# Side-chain swaps in a minibinder against a YceI-like protein

The target is a lipid/polyisoprenoid-binding YceI-like domain-containing protein from Betaproteobacteria.

Target sequence: MKRTSLLLAAALLAAAPAFAASQKIDTSKSFIRFVSKQMNVPVEGKFKKFEGNVDFDPKKPEAAKAEFEVELGSIDMGSPEGETEAVRPLWFNTAQFPKAKFVAATVKAAGPNKYEAAGALTIKGISQNITTSFTLNDASGTRTVEGTFTLKRLQFKIGEKQWADTETVADDVLVKYRFVLPL

Starting binder sequence: MSSKEERKKKLNEFLEKLFKELIEAHPEKAEEIKKLVEELMKMSDEEIKKNIFDVLVAILKFAHSKEDAEELIKKLDEAMKKIEKLKKEEQ

Modelled complex:
């Protein structure tokens, strides 16, 4: 009932002004995942709630516009106490900073179906320039964008004080993403 | 006693010793620390690795300083390395 109503509401919203400026990603077929090493153990997680709006023509990549928002409280790493800690002040501090945001600044071709984007990533009120490489795959009426980048969590003050030791929790966090768009 | 049971026993003894020191440092939280030890002693080595962030959160919430945290983490790291050594000797 509620999910059926959301689909109808989403269809109406998708037909509104966003169509003129950008396409909304299909979050049901998309993901944002990450790998964090903790005591040298790779820990995988994901964010379950995010949005993206993309205006991208592969023939004119320099004209691309993209914005993504992630609800940081949607973190899922199979770690209930860890998920609770991740939203607290020493980590994301979601009471004050509930969302991460990425705004693309430049996009350029980097080979067949390969591109490089650079833009501002804001987490916890702190902005850093991020460069990411991605590929396109157009099939069956959809466009799939897949890519990765590494961020340094301490540049965003994620995991402060007793968590700041990079031997306990590595500074590098590998982010993996897949975004699906209707063609 | 199997090699896996011996490794679990050595890890449990280490955790009990570690938390005895925490109780001495935080006597007002003794009951909460005892519950933590009970839960950690139920976990196998593999469960600890799969839940490493939860284990770190449980241990580090009792740290009063960066120095306390570093000492607790060293002891945990030593326990994990000891388990890996025992696995290699089994092979």
């Amino acid at each position: 009932m509620k999910r059926t109503s959301l689909l109808l509401a989403a269809a109406l919203l998708a037909a509104a002004p966003a169509f003129a400026a950008s396409q909304k990603i299909d979050t049901s077929k998309s993901f944002i995942r990450f790998v964090s090493k903790q005591m040298n153990v790779p820990v995988e997680g994901k964010f379950k709630k995010f949005e993206g709006n993309v205006d991208f023509d592969p023939k004119k990549p320099e004209a691309a516009k993209a914005e993504f928002e992630v609800e940081l409280g949607s973190i899922d790493m199979g770690s209930p106490e860890g998920e609770t800690e991740a939203v607290r002040p020493l980590w994301f501090n979601t009471a004050q900073f509930p969302k991460a945001k990425f705004v693309a600044a430049t996009v350029k071709a980097a080979g067949p179906n390969k591109y490089e984007a650079a833009g501002a990533l804001t987490i916890k009120g702190i902005s850093q320039n991020i460069t990411t490489s991605f590929t396109l795959n157009d099939a069956s009426g959809t466009r799939t964008v897949e890519g990765t980048f590494t961020l340094k969590r301490l540049q965003f003050k994620i995991g402060e004080k007793q968590w700041a030791d990079t031997e306990t929790v590595a500074d590098d966090v590998l982010v993996k993403y897949r975004f699906v768009l209707p063609l | 006693m199997s090699s896996k049971e011996e490794r679990k026993k050595k890890l449990n003894e280490f955790l009990e010793k570690l938390f005895k020191e925490l109780i001495e440092a935080h006597p007002e939280k003794a009951e909460e620390i005892k519950k933590l030890v009970e839960e950690l002693m139920k976990m196998s080595d593999e469960e600890i690795k799969k839940n490493i962030f939860d284990v770190l959160v449980a241990i580090l919430k009792f740290a009063h300083s960066k120095e306390d945290a570093e000492e607790l983490i060293k002891k945990l790291d030593e326990a994990m390395k000891k388990i890996e050594k025992l696995k290699k000797e089994e092979q």

Every structure and binding effect described here comes from computation, and none has been measured.

## Step 1: F53T

After the F53T swap, does predicted binding to the target go down?

Result: No, it stays about level, and the starting binder remains the working design. On binder helix 3, F53 rests against the target's Q38, M77, G82, W91 and W163. The smaller threonine instead hydrogen-bonds to target Q38 and touches S79. Binder D54 also loses its hydrogen bonds to the target backbone, and binder L60 its packing against target Q162. The new polar contact may offset these losses.

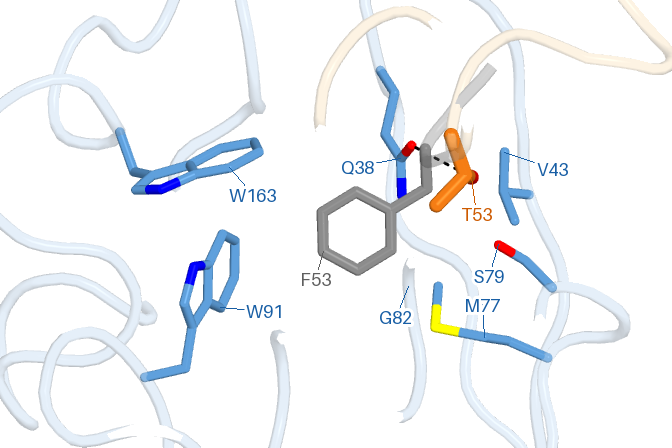
F53T, with the old side chain in gray, the new one in orange, and target residues including Q38, M77, S79, W91 and W163 in blue. Dashes in these pictures mark polar contacts in a single prediction; some don't hold up in repeat predictions, and the text doesn't count them.

## Step 2: M80F

What is the binding verdict on M80F?

Result: Unfavorable, with weaker predicted binding, so the swap is dropped. M80, on binder helix 4, lies against target M39. With phenylalanine there, the binder cannot be placed reliably, so its new contacts are unknown. A rigid ring may fit poorly where flexible methionine can adapt.

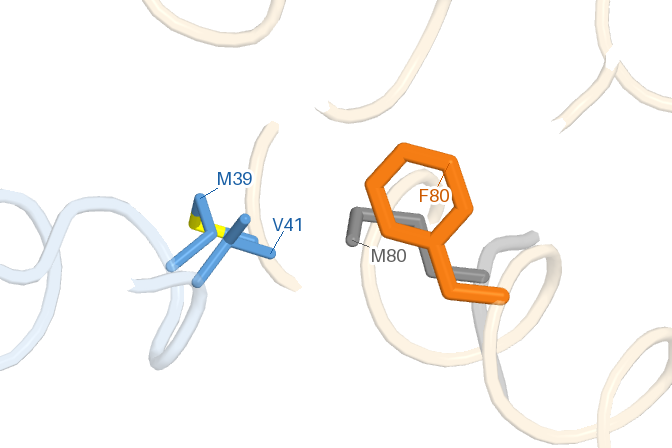
M80F, shown with target residues M39 and V41.

## Step 3: L76F

Is complex formation favored or disfavored by L76F?

Result: Favored, according to the prediction, and L76F enters the working design. On binder helix 4, leucine touches target M39, whereas phenylalanine makes no consistent contact with the target. The gains lie elsewhere: binder A63 now meets target Q162, and binder K66 meets target A164 and D165, while binder D77 and M80 lose their packing against target M39. The larger ring may act indirectly, by changing how helix 4 sits.

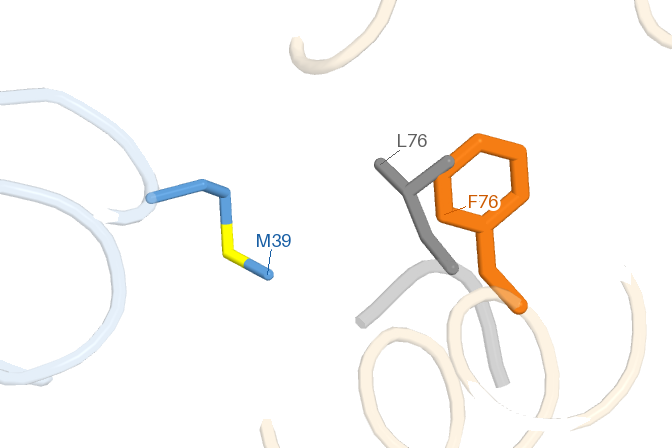
L76F, shown with target residue M39.

## Step 4: K49R and A63V

Is it true that K49R and A63V together would impair recognition of the target?

Result: Not true; predicted recognition improves greatly, and both swaps are carried forward. On binder helix 3, R49 leans on target V41 as lysine did. In the binder loop, A63 simply touches target Q162, while V63 forms a backbone hydrogen bond with it. Binder F53 gains contact with target S79, and binder F76 picks up target M39 as binder I52 lets go of it.

Valine's branched side chain may hold the loop in a shape suited to that hydrogen bond, but neither swap can be credited separately.

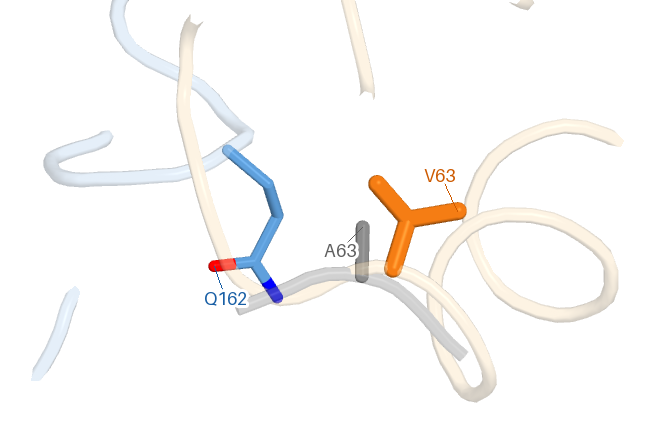
A63V, shown with target residue Q162.

## Step 5: L56I and H64K

What happens to affinity when L56I and H64K are introduced into the binder?

Result: Predicted affinity falls sharply, and neither swap is kept. On binder helix 3, L56 nestles against target M39, W163 and T168. Isoleucine keeps these partners and adds target Q38, while binder F53 loses target S79. Binder loop position 64 only grazes target K161 and Q162, as either histidine or lysine. These small changes do not explain so large a fall, and either swap could be responsible.

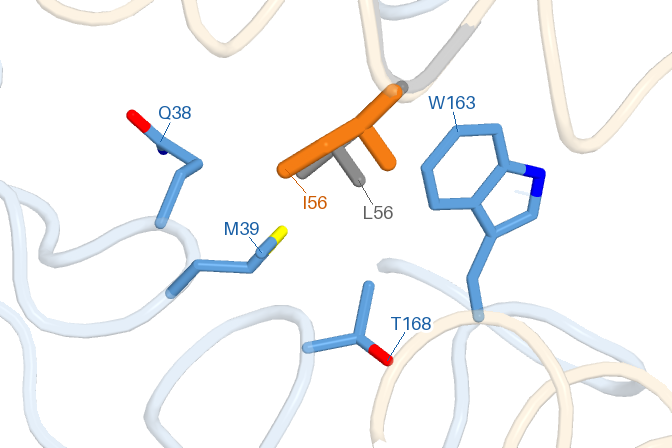
L56I, shown with target residues Q38, M39, W163 and T168.

## Step 6: H64W

Does binding to the target go down after H64W?

Result: Yes, it is predicted to go down, so the working design keeps H64. Like histidine, tryptophan in this binder loop only skims target K161 and Q162. The larger ring adds no real contact, and the contacts offer no reason for the decline.

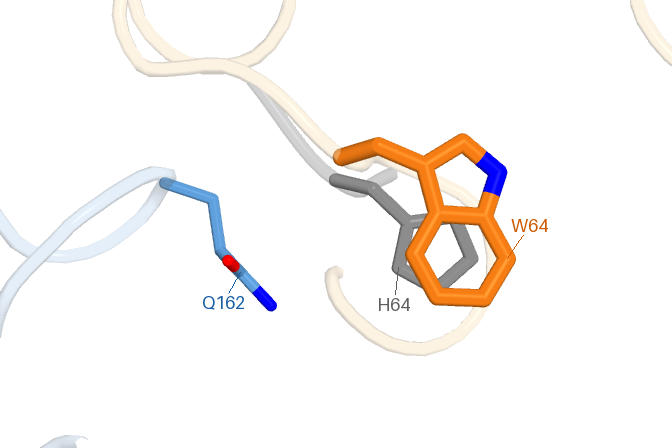
H64W, shown with target residue Q162.

## Step 7: F76G

What is the verdict on binding for F76G?

Result: Unfavorable; computed binding is weaker, and F76 stays. In the working design, this helix 4 ring lies against target M39, which glycine hardly reaches. Removing the side chain probably costs hydrophobic packing, and glycine's flexibility may also loosen the helix.

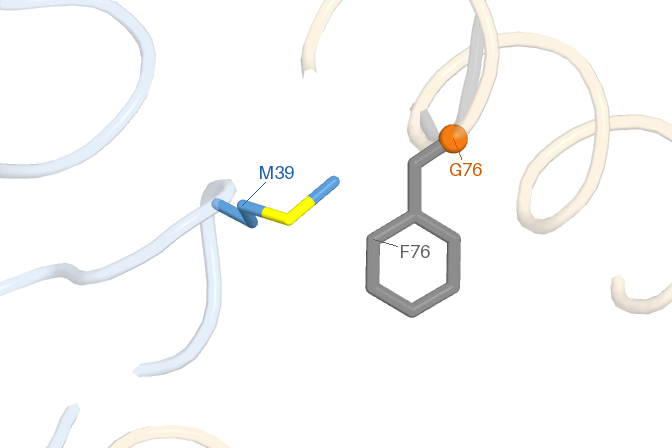
F76G, shown with target residue M39.

## Step 8: V63M

Does V63M favor or disfavor formation of the complex?

Result: It is predicted to disfavor it strongly, and V63 is retained. Valine in the binder loop makes a backbone hydrogen bond to target Q162. The methionine variant has no dependable docked position, so its contacts cannot be compared. Alanine and valine both allow contact with target Q162, which suggests that a compact side chain suits this spot.

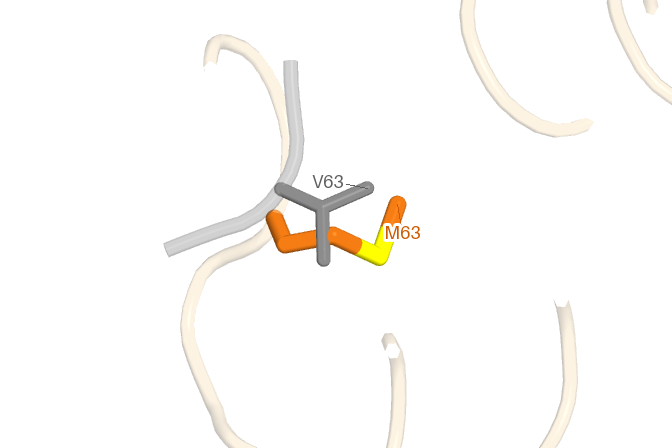
V63M, with the variant laid onto the earlier design's pose and no target residue near enough to draw.

## Step 9: D54T and A69G

Would D54T and A69G together impair recognition of the target?

Result: Yes, modelled recognition is impaired, and both swaps are set aside. On binder helix 3, D54 hydrogen-bonds to target S79 and to the backbone of target E81 and G82. Threonine keeps the S79 bond and still touches E81, but loses the backbone bonds. On binder helix 4, A69 rests against target Q162, which glycine scarcely reaches. Binder V63 gains packing against Q162, while binder F53 and V57 lose target S79 and E81, respectively.

Aspartate is well suited to accepting hydrogen bonds from backbone amides at the start of a helix. That loss may matter here, although its effect cannot be separated from that of A69G.

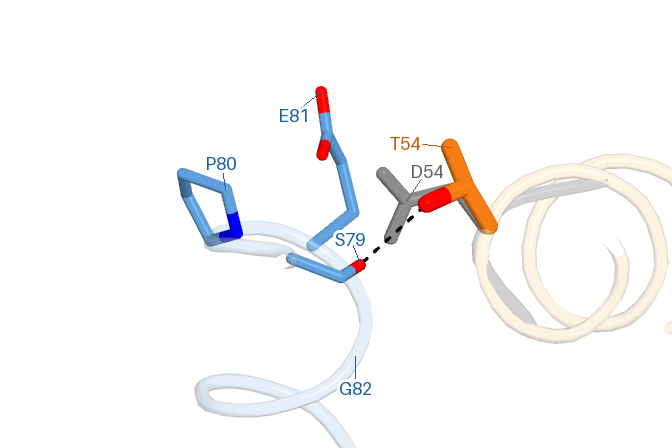
D54T, shown with target residues S79, P80, E81 and G82.

## Step 10: K66Q and F76L

How does affinity respond when the binder takes on K66Q and F76L?

Result: Computed affinity drops steeply, and the working design is unchanged. Both positions are on binder helix 4. K66 lies against target A164 and D165, whereas glutamine meets target K161 instead. Leucine at 76 still touches target M39, but binder V63 loses its backbone hydrogen bond to target Q162. Removing a positive charge beside acidic D165 may hurt, as may undoing the favorable swap of step 3.

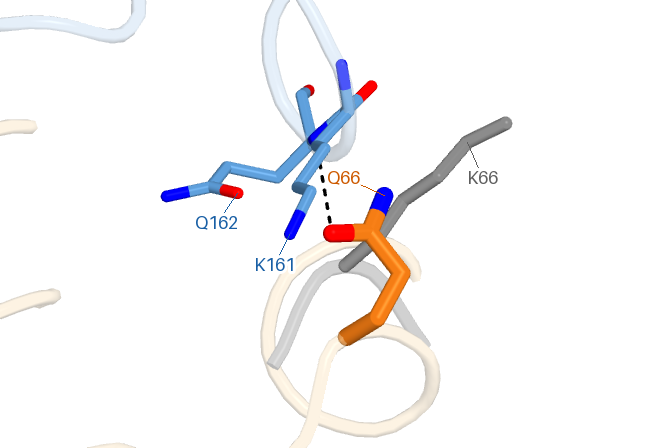
K66Q, with the old binder laid onto the new pose and target residues K161 and Q162 drawn.

## Step 11: L60I

With L60I in place, does binding to the target decrease?

Result: Yes, predicted binding decreases a great deal, so L60 stays. This leucine on binder helix 3 fits against target Q162 and W163. The isoleucine variant yields no trustworthy arrangement of the complex. The two residues are equal in size, but isoleucine branches closer to the backbone, so shape may matter here as well as hydrophobicity.

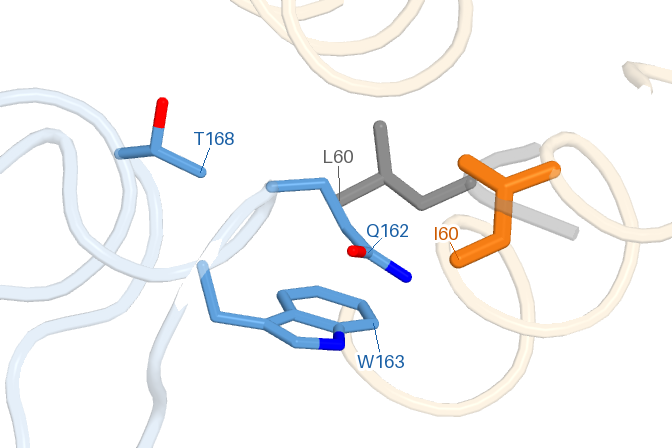
L60I, shown with target residues Q162, W163 and T168.

## Step 12: E70K

What is the binding verdict for E70K?

Result: Favorable, with stronger predicted binding, and E70K joins the working design. On binder helix 4, E70 touches target D165, bringing negative charges close together. Lysine keeps the contact and reverses the charge. Relief of repulsion is the likely benefit, since no salt bridge is seen.

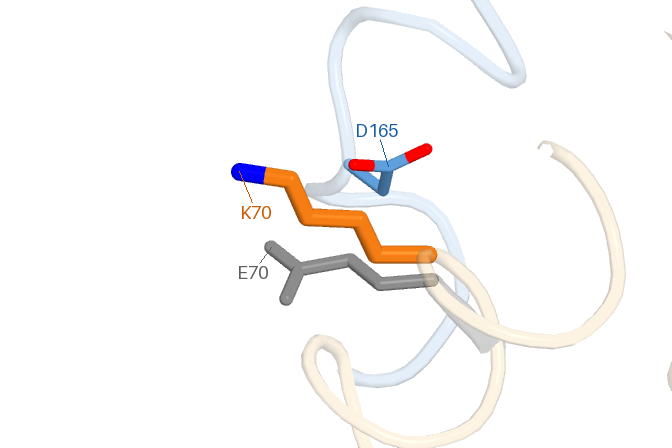
E70K, shown with target residue D165.

## Step 13: I52R

Is formation of the complex favored or disfavored by I52R?

Result: Heavily disfavored in the prediction, and the swap is discarded. On binder helix 3, I52 sits against target strand residues Q38 and V41. Arginine only brushes target M39 and V41. Binder K61 gains a salt bridge with target E81, but binder F53 and L60 lose their packing against target W91 and Q162, respectively. A long, charged side chain seems to disturb the fit by more than the salt bridge repays.

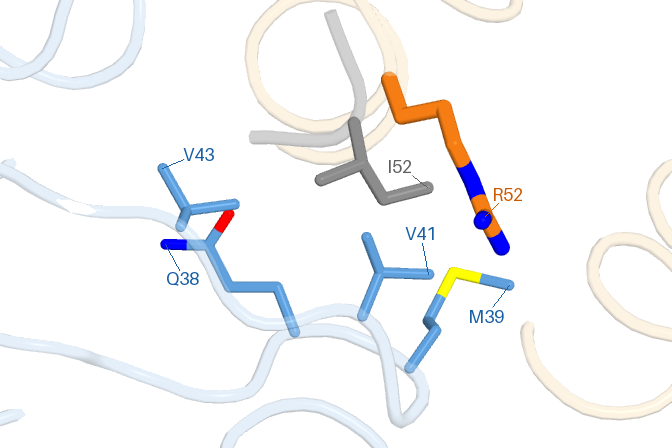
I52R, shown with target residues Q38, M39, V41 and V43.

## Step 14: F53L and F76Y

True or false: would F53L with F76Y impair recognition of the target?

Result: True; recognition is expected to suffer severely, and both phenylalanines stay. On binder helix 3, F53 contacts target Q38, M77, S79, G82, W91 and W163, while F76 on helix 4 meets target M39. The variant's placement is too uncertain to assign contacts to either new residue. Because F53T is tolerated in the starting binder, losing that ring cannot be assumed to be the cause. The added hydroxyl at 76 could also be responsible.

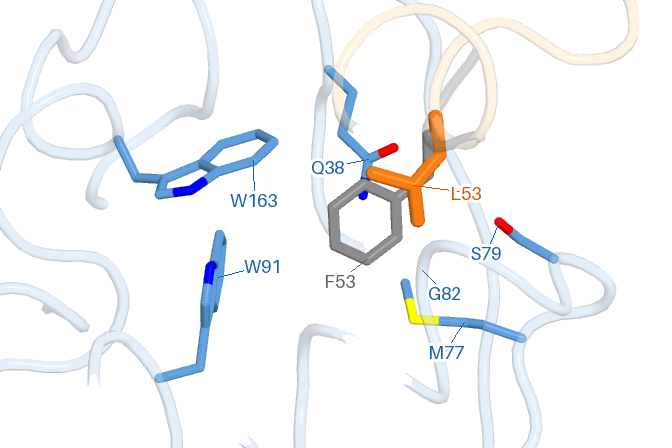
F53L, shown with target residues Q38, M77, S79, G82, W91 and W163.

## Step 15: F76L and D77Y

What happens to affinity when F76L and D77Y are introduced together?

Result: Predicted affinity falls a long way, and neither swap is carried forward. On binder helix 4, D77 makes only glancing contact with target M39 and N40. Tyrosine settles against M39, while leucine at 76 loses the steady contact that phenylalanine has there. Binder I52 also gains contact with target M39.

Elsewhere, binder L60 and V63 lose their backbone hydrogen bonds to target Q162, binder K66 leaves target A164, and binder D54 comes near the like charge of target E81. The pair appears to trade the hold on the Q162 loop for contact around M39.

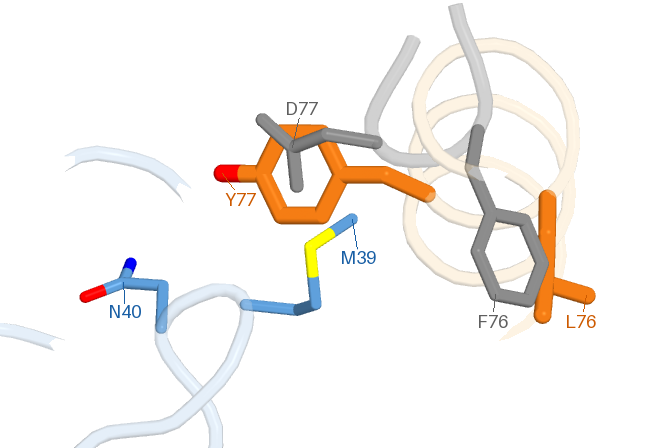
D77Y and F76L, shown with target residues M39 and N40.

## The resulting design

The best design of the series carries K49R, A63V, E70K and L76F. It is predicted to bind far better than the starting binder, and its interface is modelled with confidence.

Final binder sequence: MSSKEERKKKLNEFLEKLFKELIEAHPEKAEEIKKLVEELMKMSDEEIRKNIFDVLVAILKFVHSKEDAKELIKKFDEAMKKIEKLKKEEQ

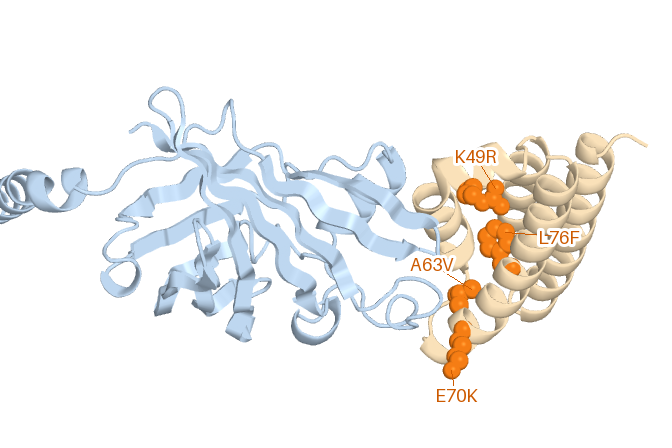
The whole final complex, with the target in pale blue, the binder in pale orange and the side chains that differ from the start as orange spheres.

## What does this target want from a binder?

The predictions favor a hydrophobic face on binder helix 3, where I52, F53, L56, V57 and L60 cover a target surface that includes M39, V41, W91 and W163. Leucine is strongly preferred to isoleucine at 60, whereas 53 accepts threonine, at least in the starting binder. Beside this face, binder D54 supplies hydrogen bonds to target S79 and the backbone of E81 and G82.

Along the target loop from Q162 to D165, the predictions favor a compact valine at binder position 63, backbone hydrogen bonds to Q162, and binder lysines at 66 and 70 near D165. Of these lysines, only K70 is tested alone. Near target M39, they favor phenylalanine over leucine or glycine at binder position 76, alongside I73. Binder R49 meets target V41, though its separate value is unknown.

In the binder, the predictions argue against a negative charge at 70, arginine at 52, methionine at 63, tryptophan at 64 and phenylalanine at 80. They also warn against judging a swap by the contact it adds, since contacts elsewhere can be lost at the same time.